Side-chain substitutions in a nanobody against a helix-turn-helix regulator

The starting design was a nanobody (VHH) modelled against a largely helical surface of a helix-turn-helix transcriptional regulator from Enterobacterales. All structures and binding outcomes here were computed, and none was measured.

Target sequence: MDKKYKIIRAREVMNLIGFRARSSFDYFYKDPENHFPAPVNITKSRYGWVSSEVDAWLAERLEARGRNNPGKDA

Starting nanobody: QVQLQESGGGVVGPGGSLRLACAFSGRSDDFAVLAWFRQTPGEERDFVAAIFRLTGSSSYGDFVEGRFTITRDNAKNTVNLQMNFLKPEDTADYYCAALEVLTPFDMRLYWGQGTQVTVSS

Modelled complex:
């Protein structure tokens, strides 16, 4: 794999996608309607998110917004 | 107040190269994704390339076929697109874009004014 990936923790994900309160983030990622990647366990009691999956989730949002913001206005 | 300004566009022959640059201002580390799109008149905007803040990894549209490289220069607050082996089909207005994520339900996409790339035989 030529891409580097790592497991990132809740605080880093929260900072990336704009959550300040952990409870709000917990509701968000657990709601299947948001299609956010499920966490993976690092240990029995520690978990995080695969960085490449979070990037993919962002890429989908970027591409959808890019298509919906017509460049003819720019 | 976010501003993006593209530069480096121009006219080049087939097989040539150009290097586009996008200078951005405002909160320099707040963008989750920095990207390039392109558009020809009367068509939808095409995704060209993106670089992700989280990993530094890159993603490209299928038409790129390994010919373009997106990079970020944190010292200069720029994102660059190196374009090699240009084809007439690459003729388009190229737009820099930045994705700010305020919440997952409030994402803002900022655009530059565009820079024209023309590949003529």
């Amino acid at each position: 794999m030529d891409k580097k990936y790592k497991i990132i923790r809740a605080r880093e994900v929260m900072n990336l996608i704009g959550f300040r309160a952990r409870s709000s983030f917990d509701y968000f990622y657990k709601d299947p309607e948001n299609h956010f990647p499920a966490p993976v366990n690092i240990t029995k009691s520690r978990y995080g998110w695969v960085s490449s999956e979070v990037d993919a989730w962002l890429a989908e949002r970027l591409e959808a917004r890019g298509r919906n913001n017509p460049g003819k206005d720019a | 107040q976010v501003q993006l300004q593209e530069s480096g566009g121009g006219v080049v022959g087939p097989g040539g190269s150009l290097r586009l640059a996008c200078a951005f201002s405002g909160r320099s580390d707040d963008f989750a994704v920095l990207a390039w799109f392109r558009q020809t008149p009367g068509e939808e905007r095409d995704f060209v390339a993106a670089i992700f803040r989280l990993t530094g990894s890159s993603s490209y549209g299928d038409f790129v076929e390994g010919r373009f490289t997106i990079t970020r220069d944190n010292a200069k607050n720029t994102v660059n697109l190196q374009m090699n082996f240009l084809k007439p089909e690459d003729t388009a207005d190229y737009y820099c874009a930045a994705l700010e994520v305020l919440t997952p339900f409030d994402m803002r996409l900022y655009w530059g004014q565009g820079t024209q790339v023309t590949v003529s035989s």

Numbering runs sequentially along each chain, not by an antibody scheme. The binder's CDR1 loop lay on target Leu58 and Leu62, while CDR2 reached from Ile8 and Leu16 to Asp55 and Ala59. CDR3 covered a hydrophobic patch of target Ile17, Phe19, Phe28 and Trp57 and extended to Arg65. The framework met target Leu62, Glu63 and Gly66. Each mutant was made from, and compared with, the baseline, meaning the best design up to that point.

1. The first mutant had serine in place of Thr55 in CDR2. The threonine touched target Ser51 and Asp55, hydrogen-bonding to the latter. The substitution favored predicted binding and entered the baseline. Serine kept the hydrogen bond without the packing, and binder Ala32 gained contact with target Leu16. Threonine's branching methyl may have been an awkward fit.

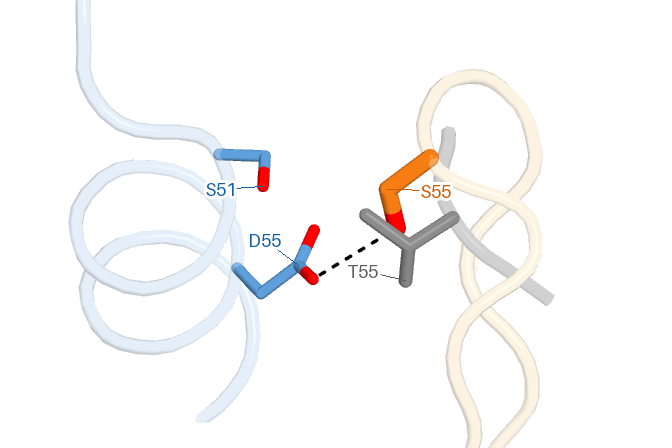
Serine (orange) in place of binder Thr55 (gray), with target Ser51 and Asp55 in blue. Each close-up shows one of several predicted models, with close polar atoms joined by dashes; the text goes by what most predictions agree on, which may be fewer bonds.

2. Next came tyrosine in place of Phe52, a CDR2 residue resting on target Asp55 and Ala59. This boosted predicted affinity and was carried forward. Tyrosine touched the same residues, so the contacts did not explain the gain. Its hydroxyl may have suited the polar surroundings of Asp55 while the ring preserved the packing.

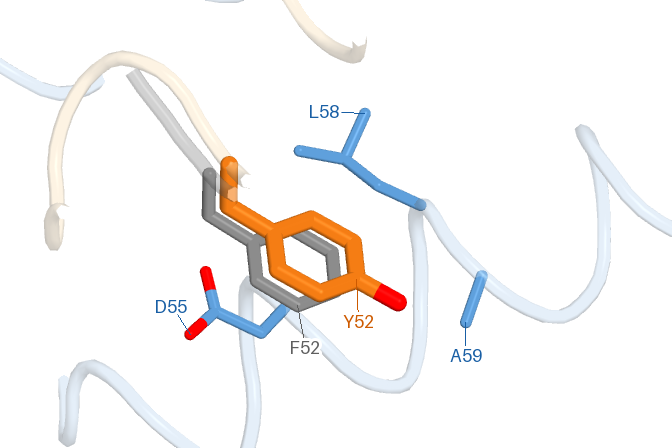
Tyrosine in place of binder Phe52, with target Asp55, Leu58 and Ala59.

3. This mutant carried phenylalanine in place of Pro104 in CDR3, where proline nestled among target Ile17, Phe19, Phe28 and Trp57. It was predicted to grip the target far less tightly. No reliable binding arrangement emerged. Proline is compact and restrains the backbone, and a bulky aromatic residue probably sacrificed both the fit and the loop's shape.

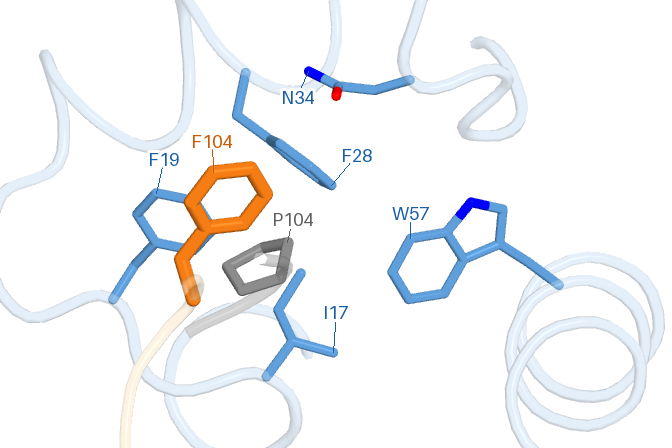
Phenylalanine in place of binder Pro104, with target Ile17, Phe19, Phe28 and Trp57.

4. CDR2 received lysine in place of Leu54, which lay against target Ile8, Glu12 and Leu16. With lysine there, predicted binding fell sharply. It formed a salt bridge with Glu12 and still touched Leu16, but lost Ile8. The charge pair apparently could not repay the loss of hydrophobic packing.

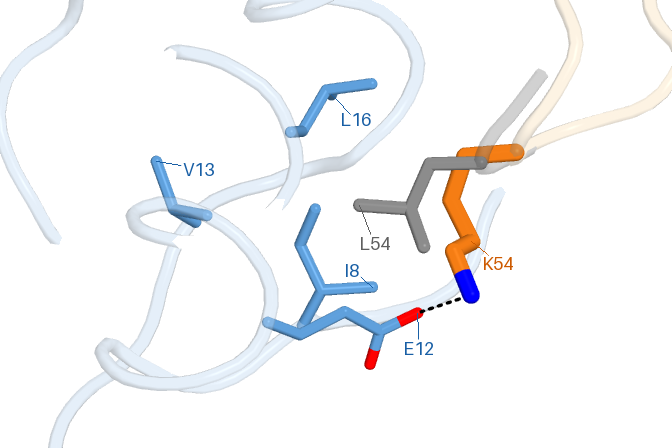
Lysine in place of binder Leu54, with target Ile8, Glu12 and Leu16.

5. Glutamine in place of Ser55 changed the CDR2 residue that hydrogen-bonded to target Asp55. The prediction was a wash, and serine stayed. Glutamine lost that bond and leaned on target Lys6. Meanwhile, binder Ser57 hydrogen-bonded to target Asp55, and binder Leu54 reached target Ser51 and Val54, which may have compensated.

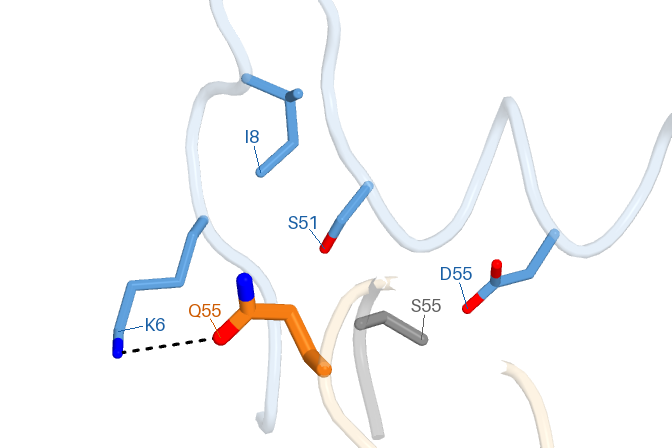
Glutamine in place of binder Ser55, with target Lys6, Ser51 and Asp55.

6. Tryptophan in place of Pro104 altered the CDR3 contact with target Ile17, Phe19, Phe28 and Trp57. Modelled binding worsened greatly. The new residue touched Phe19 and Phe28 and made a backbone-to-backbone hydrogen bond with Ile17, but lost Trp57. Binder Phe105 came off target Phe28, although binder Trp111 picked up target Pro70. The large ring probably disturbed how the loop sat.

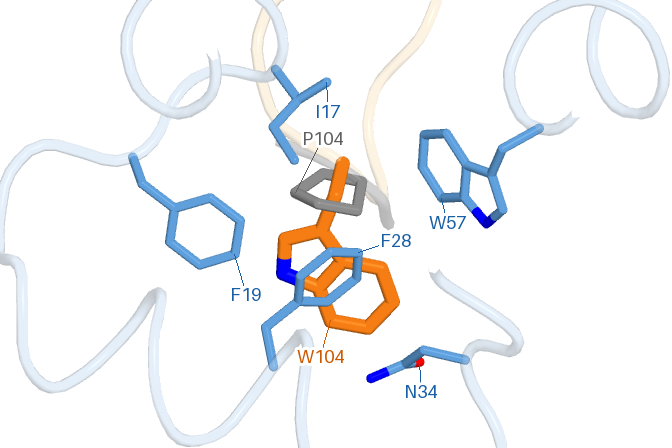
Tryptophan in place of binder Pro104, with target Ile17, Phe19, Phe28 and Trp57.

7. Leucine in place of Pro104 gave CDR3 a nonaromatic side chain where proline met the same hydrophobic patch. The substitution strongly disfavored predicted binding, and the binder could not be placed with confidence. Taken with the aromatic mutants, this suggested that hydrophobicity alone could not replace proline's geometry.

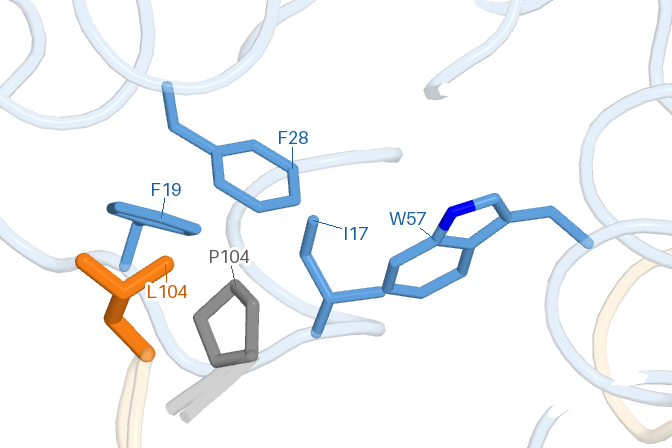
Leucine in place of binder Pro104, with target Ile17, Phe19, Phe28 and Trp57.

8. Further along CDR3 came serine in place of Leu109, which lay against target Arg65. This severely compromised predicted affinity. Serine touched target Leu62 and Arg65, but the binder shifted. Among other changes, its Ala35, Phe37 and Phe47 lost target Leu62, Gly66 and Glu63, respectively, while its Ala97 gained Leu62. Leucine's bulk may have braced the original orientation.

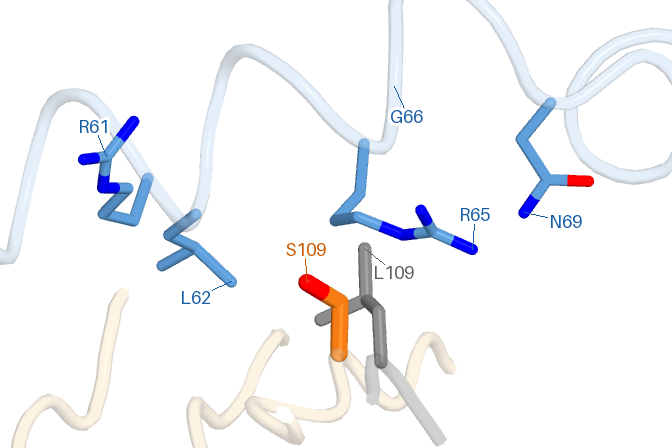
Serine in place of binder Leu109, with target Leu62, Arg65 and Gly66.

9. Glutamate in place of Tyr52 removed the CDR2 ring that covered target Asp55 and Ala59. This form was expected to hold the target far less tightly, and it yielded no dependable model of the complex. Losing the ring was a plausible cause, perhaps compounded by repulsion from Asp55.

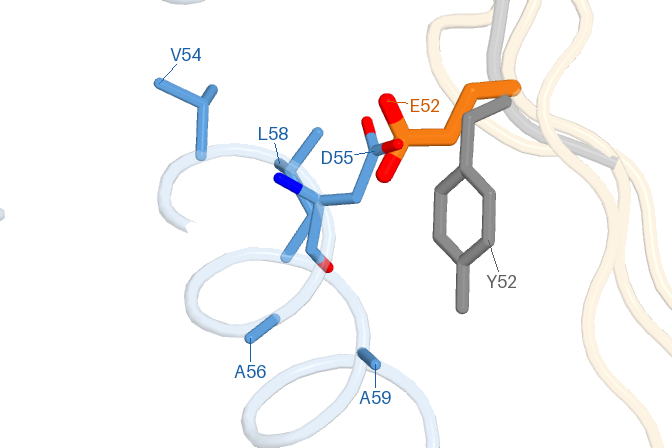
Glutamate in place of binder Tyr52, laid onto the baseline's pose, with target Asp55, Leu58 and Ala59.

10. This mutant had isoleucine in place of Leu99, a CDR3 residue touching target Leu62. With isoleucine present, computed binding dropped steeply. No trustworthy contacts were available to explain it. The side chains are isomers, so branching nearer the backbone may have spoiled a close fit.

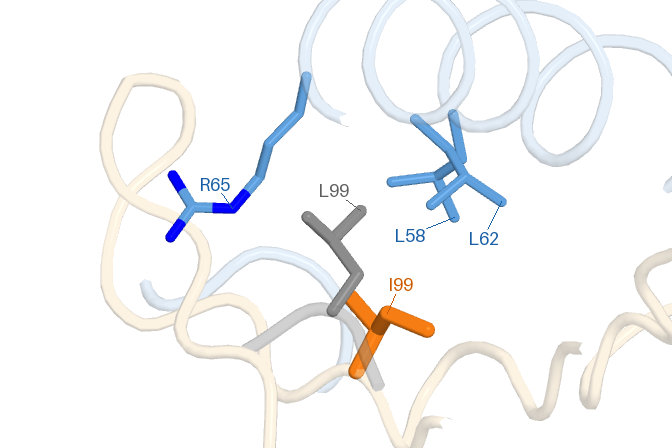
Isoleucine in place of binder Leu99, with target Leu58, Leu62 and Arg65.

11. Isoleucine in place of Tyr52 put an aliphatic side chain where the CDR2 ring met target Asp55 and Ala59. It was predicted to be a major setback, leaving the binder's position uncertain. Since isoleucine is uncharged, the result pointed to a need for the flat aromatic surface shared by phenylalanine and tyrosine.

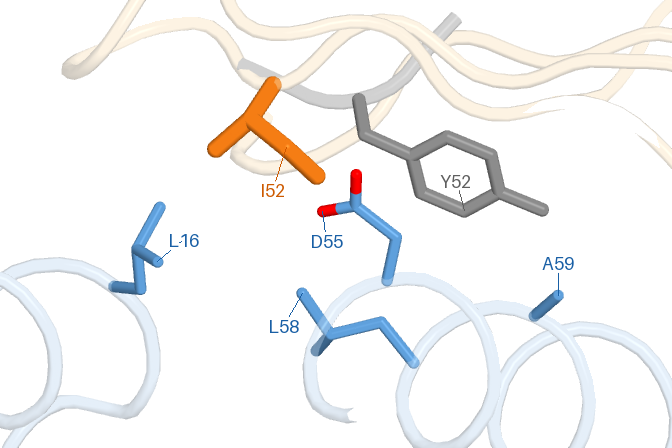
Isoleucine in place of binder Tyr52, with target Asp55, Leu58 and Ala59.

12. Aspartate in place of Leu109 set a negative charge where the CDR3 leucine touched target Arg65. Predicted binding became much worse. A salt bridge to Arg65 formed, but binder Ala32, Ala35 and Phe37 lost target Leu58, Leu62 and Gly66, respectively, as other contacts appeared at Leu62 and Glu63. As with serine, removing leucine's nonpolar bulk seemed to unsettle the wider interface.

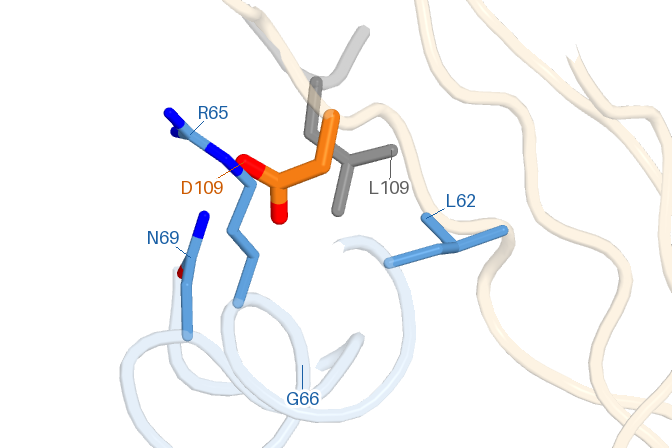
Aspartate in place of binder Leu109, with target Leu62, Arg65 and Gly66.

13. CDR1 received leucine in place of Ala35, whose methyl group met target Leu62. The substitution weighed heavily against predicted binding, and no convincing complex emerged. Alanine probably already filled the available space, leaving little room for a longer side chain.

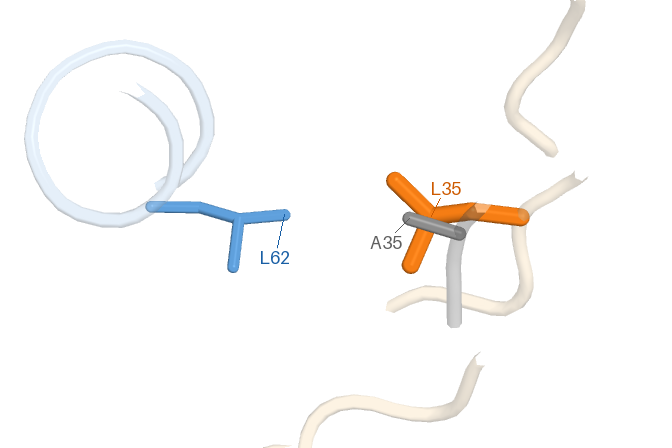
Leucine in place of binder Ala35, with target Leu62.

14. Also in CDR1 came tryptophan in place of Val33, which rested on target Leu58. This greatly reduced expected affinity. The binding mode was unresolved, but the large indole may have crowded the target helix or the binder's own loops.

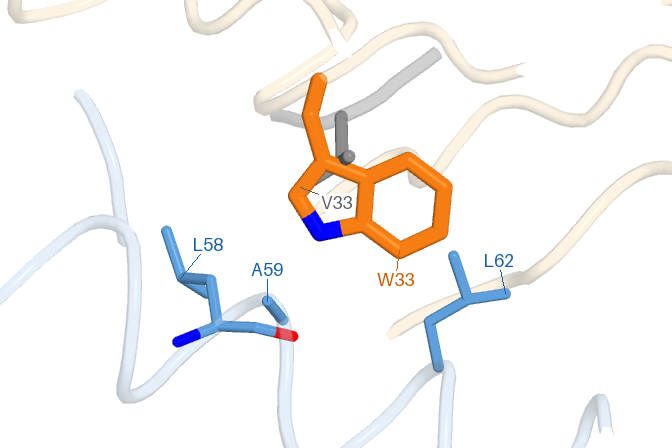
Tryptophan in place of binder Val33, with target Leu58, Ala59 and Leu62.

15. Valine in place of Leu54 shortened the CDR2 side chain lying on target Ile8, Glu12 and Leu16. This form was predicted to grip less tightly, though the loss was smaller than with lysine. Valine kept those partners and added a backbone hydrogen bond to target Lys6, so the contacts alone did not explain the decline. It may have filled the site less snugly.

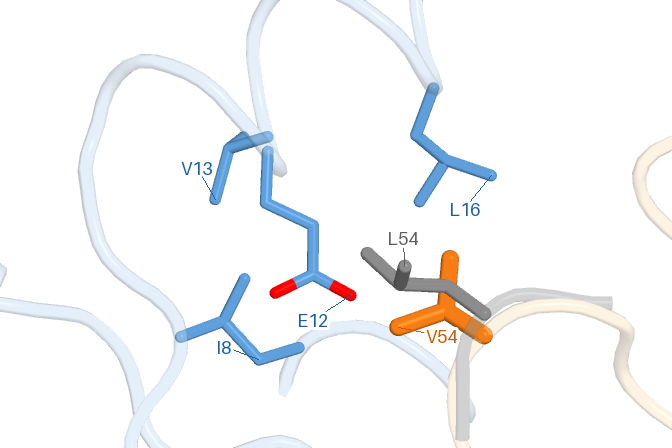
Valine in place of binder Leu54, with target Ile8, Glu12 and Leu16.

16. Tyrosine in place of Ala32 enlarged a CDR1 residue that sat against target Leu58. With tyrosine there, modelled binding fell a long way, and the binder had no reliable placement. As at binder positions 33 and 35, the loop probably lay too close to the helix to accept much more bulk.

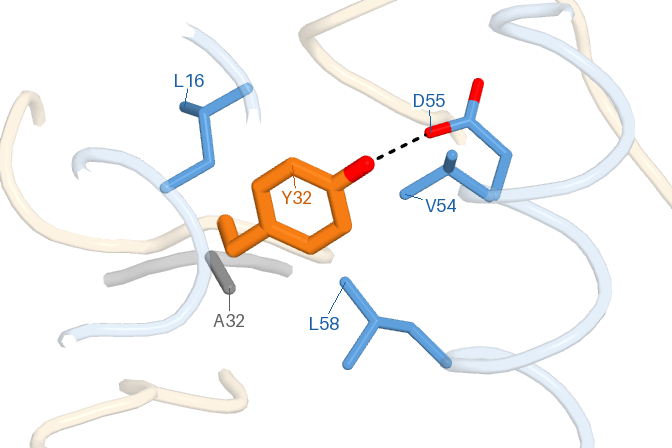
Tyrosine in place of binder Ala32, with target Leu16, Val54, Asp55 and Leu58.

17. Tryptophan in place of Phe105 enlarged a CDR3 ring that, in the baseline, touched target Phe28 and Asn34. It was predicted to be an improvement and was carried forward. Tryptophan kept Phe28 and exchanged Asn34 for target Phe19. Its broader ring probably covered the aromatic patch more fully.

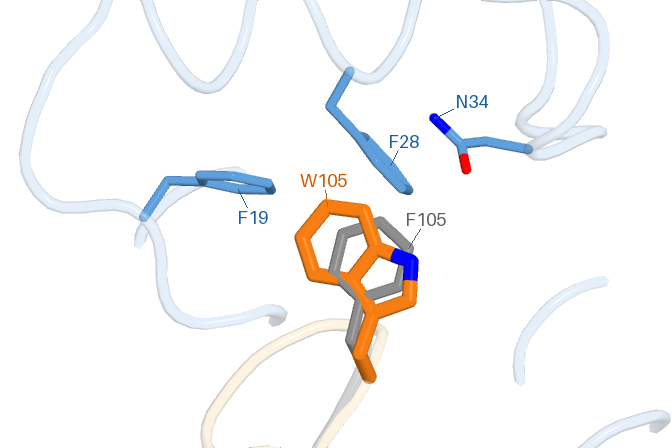
Tryptophan in place of binder Phe105, with target Phe19, Phe28 and Asn34.

18. The updated baseline received arginine in place of Tyr52, whose CDR2 ring now contacted target Asp55, Leu58 and Ala59. Predicted binding worsened sharply, with no credible bound arrangement. Although arginine could in principle pair with Asp55, neither a positive nor a negative charge appeared able to stand in for the ring.

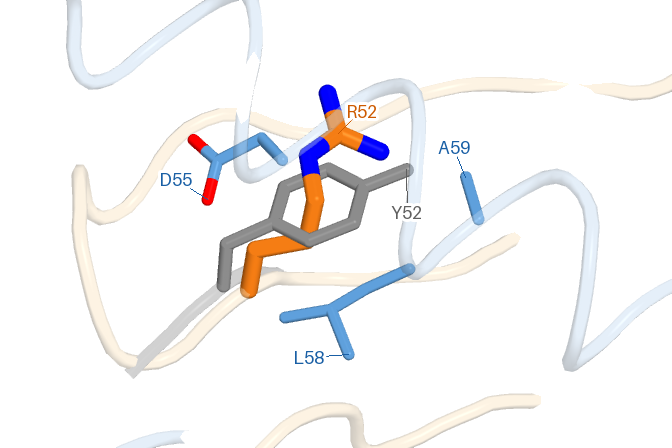
Arginine in place of binder Tyr52, with target Asp55, Leu58 and Ala59.

The best design was mutant 17, which combined serine in place of Thr55, tyrosine in place of Phe52 and tryptophan in place of Phe105. Its predicted binding was far better than that of the starting design, although its interface was modelled with only moderate confidence.

Final nanobody: QVQLQESGGGVVGPGGSLRLACAFSGRSDDFAVLAWFRQTPGEERDFVAAIYRLSGSSSYGDFVEGRFTITRDNAKNTVNLQMNFLKPEDTADYYCAALEVLTPWDMRLYWGQGTQVTVSS

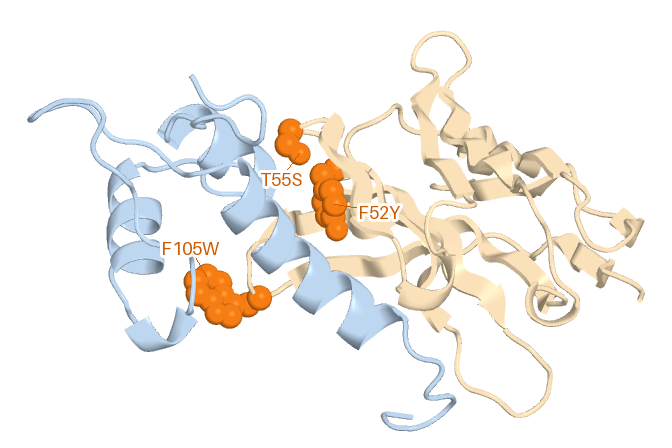
The whole final complex, with the target pale blue, the binder pale orange and the side chains that differ from the start as orange spheres.

For this target, the predictions favored a closely fitted, largely hydrophobic interface. In CDR3, they favored Pro104 on the patch formed by target Ile17, Phe19, Phe28 and Trp57, with a broad aromatic residue, Trp105, beside it. They preferred leucines at binder positions 99 and 109, against target Leu62 and Arg65. Binder Val101 and Met107 and framework Phe37, Phe47 and Trp111 also made contact, but were never varied.

In CDR1, the predictions favored the small side chains of Ala32, Val33 and Ala35 against target Leu58 and Leu62. In CDR2, they favored an aromatic ring at position 52, preferably tyrosine, and leucine at 54. Position 55 was more permissive, with polar serine and glutamine faring about equally.

The predictions argued against adding bulk in CDR1, replacing the CDR3 proline, or exchanging interface leucines for polar or beta-branched residues. They also argued against trading packing for charge, since modelled binding fell even when a salt bridge formed with target Glu12 or Arg65.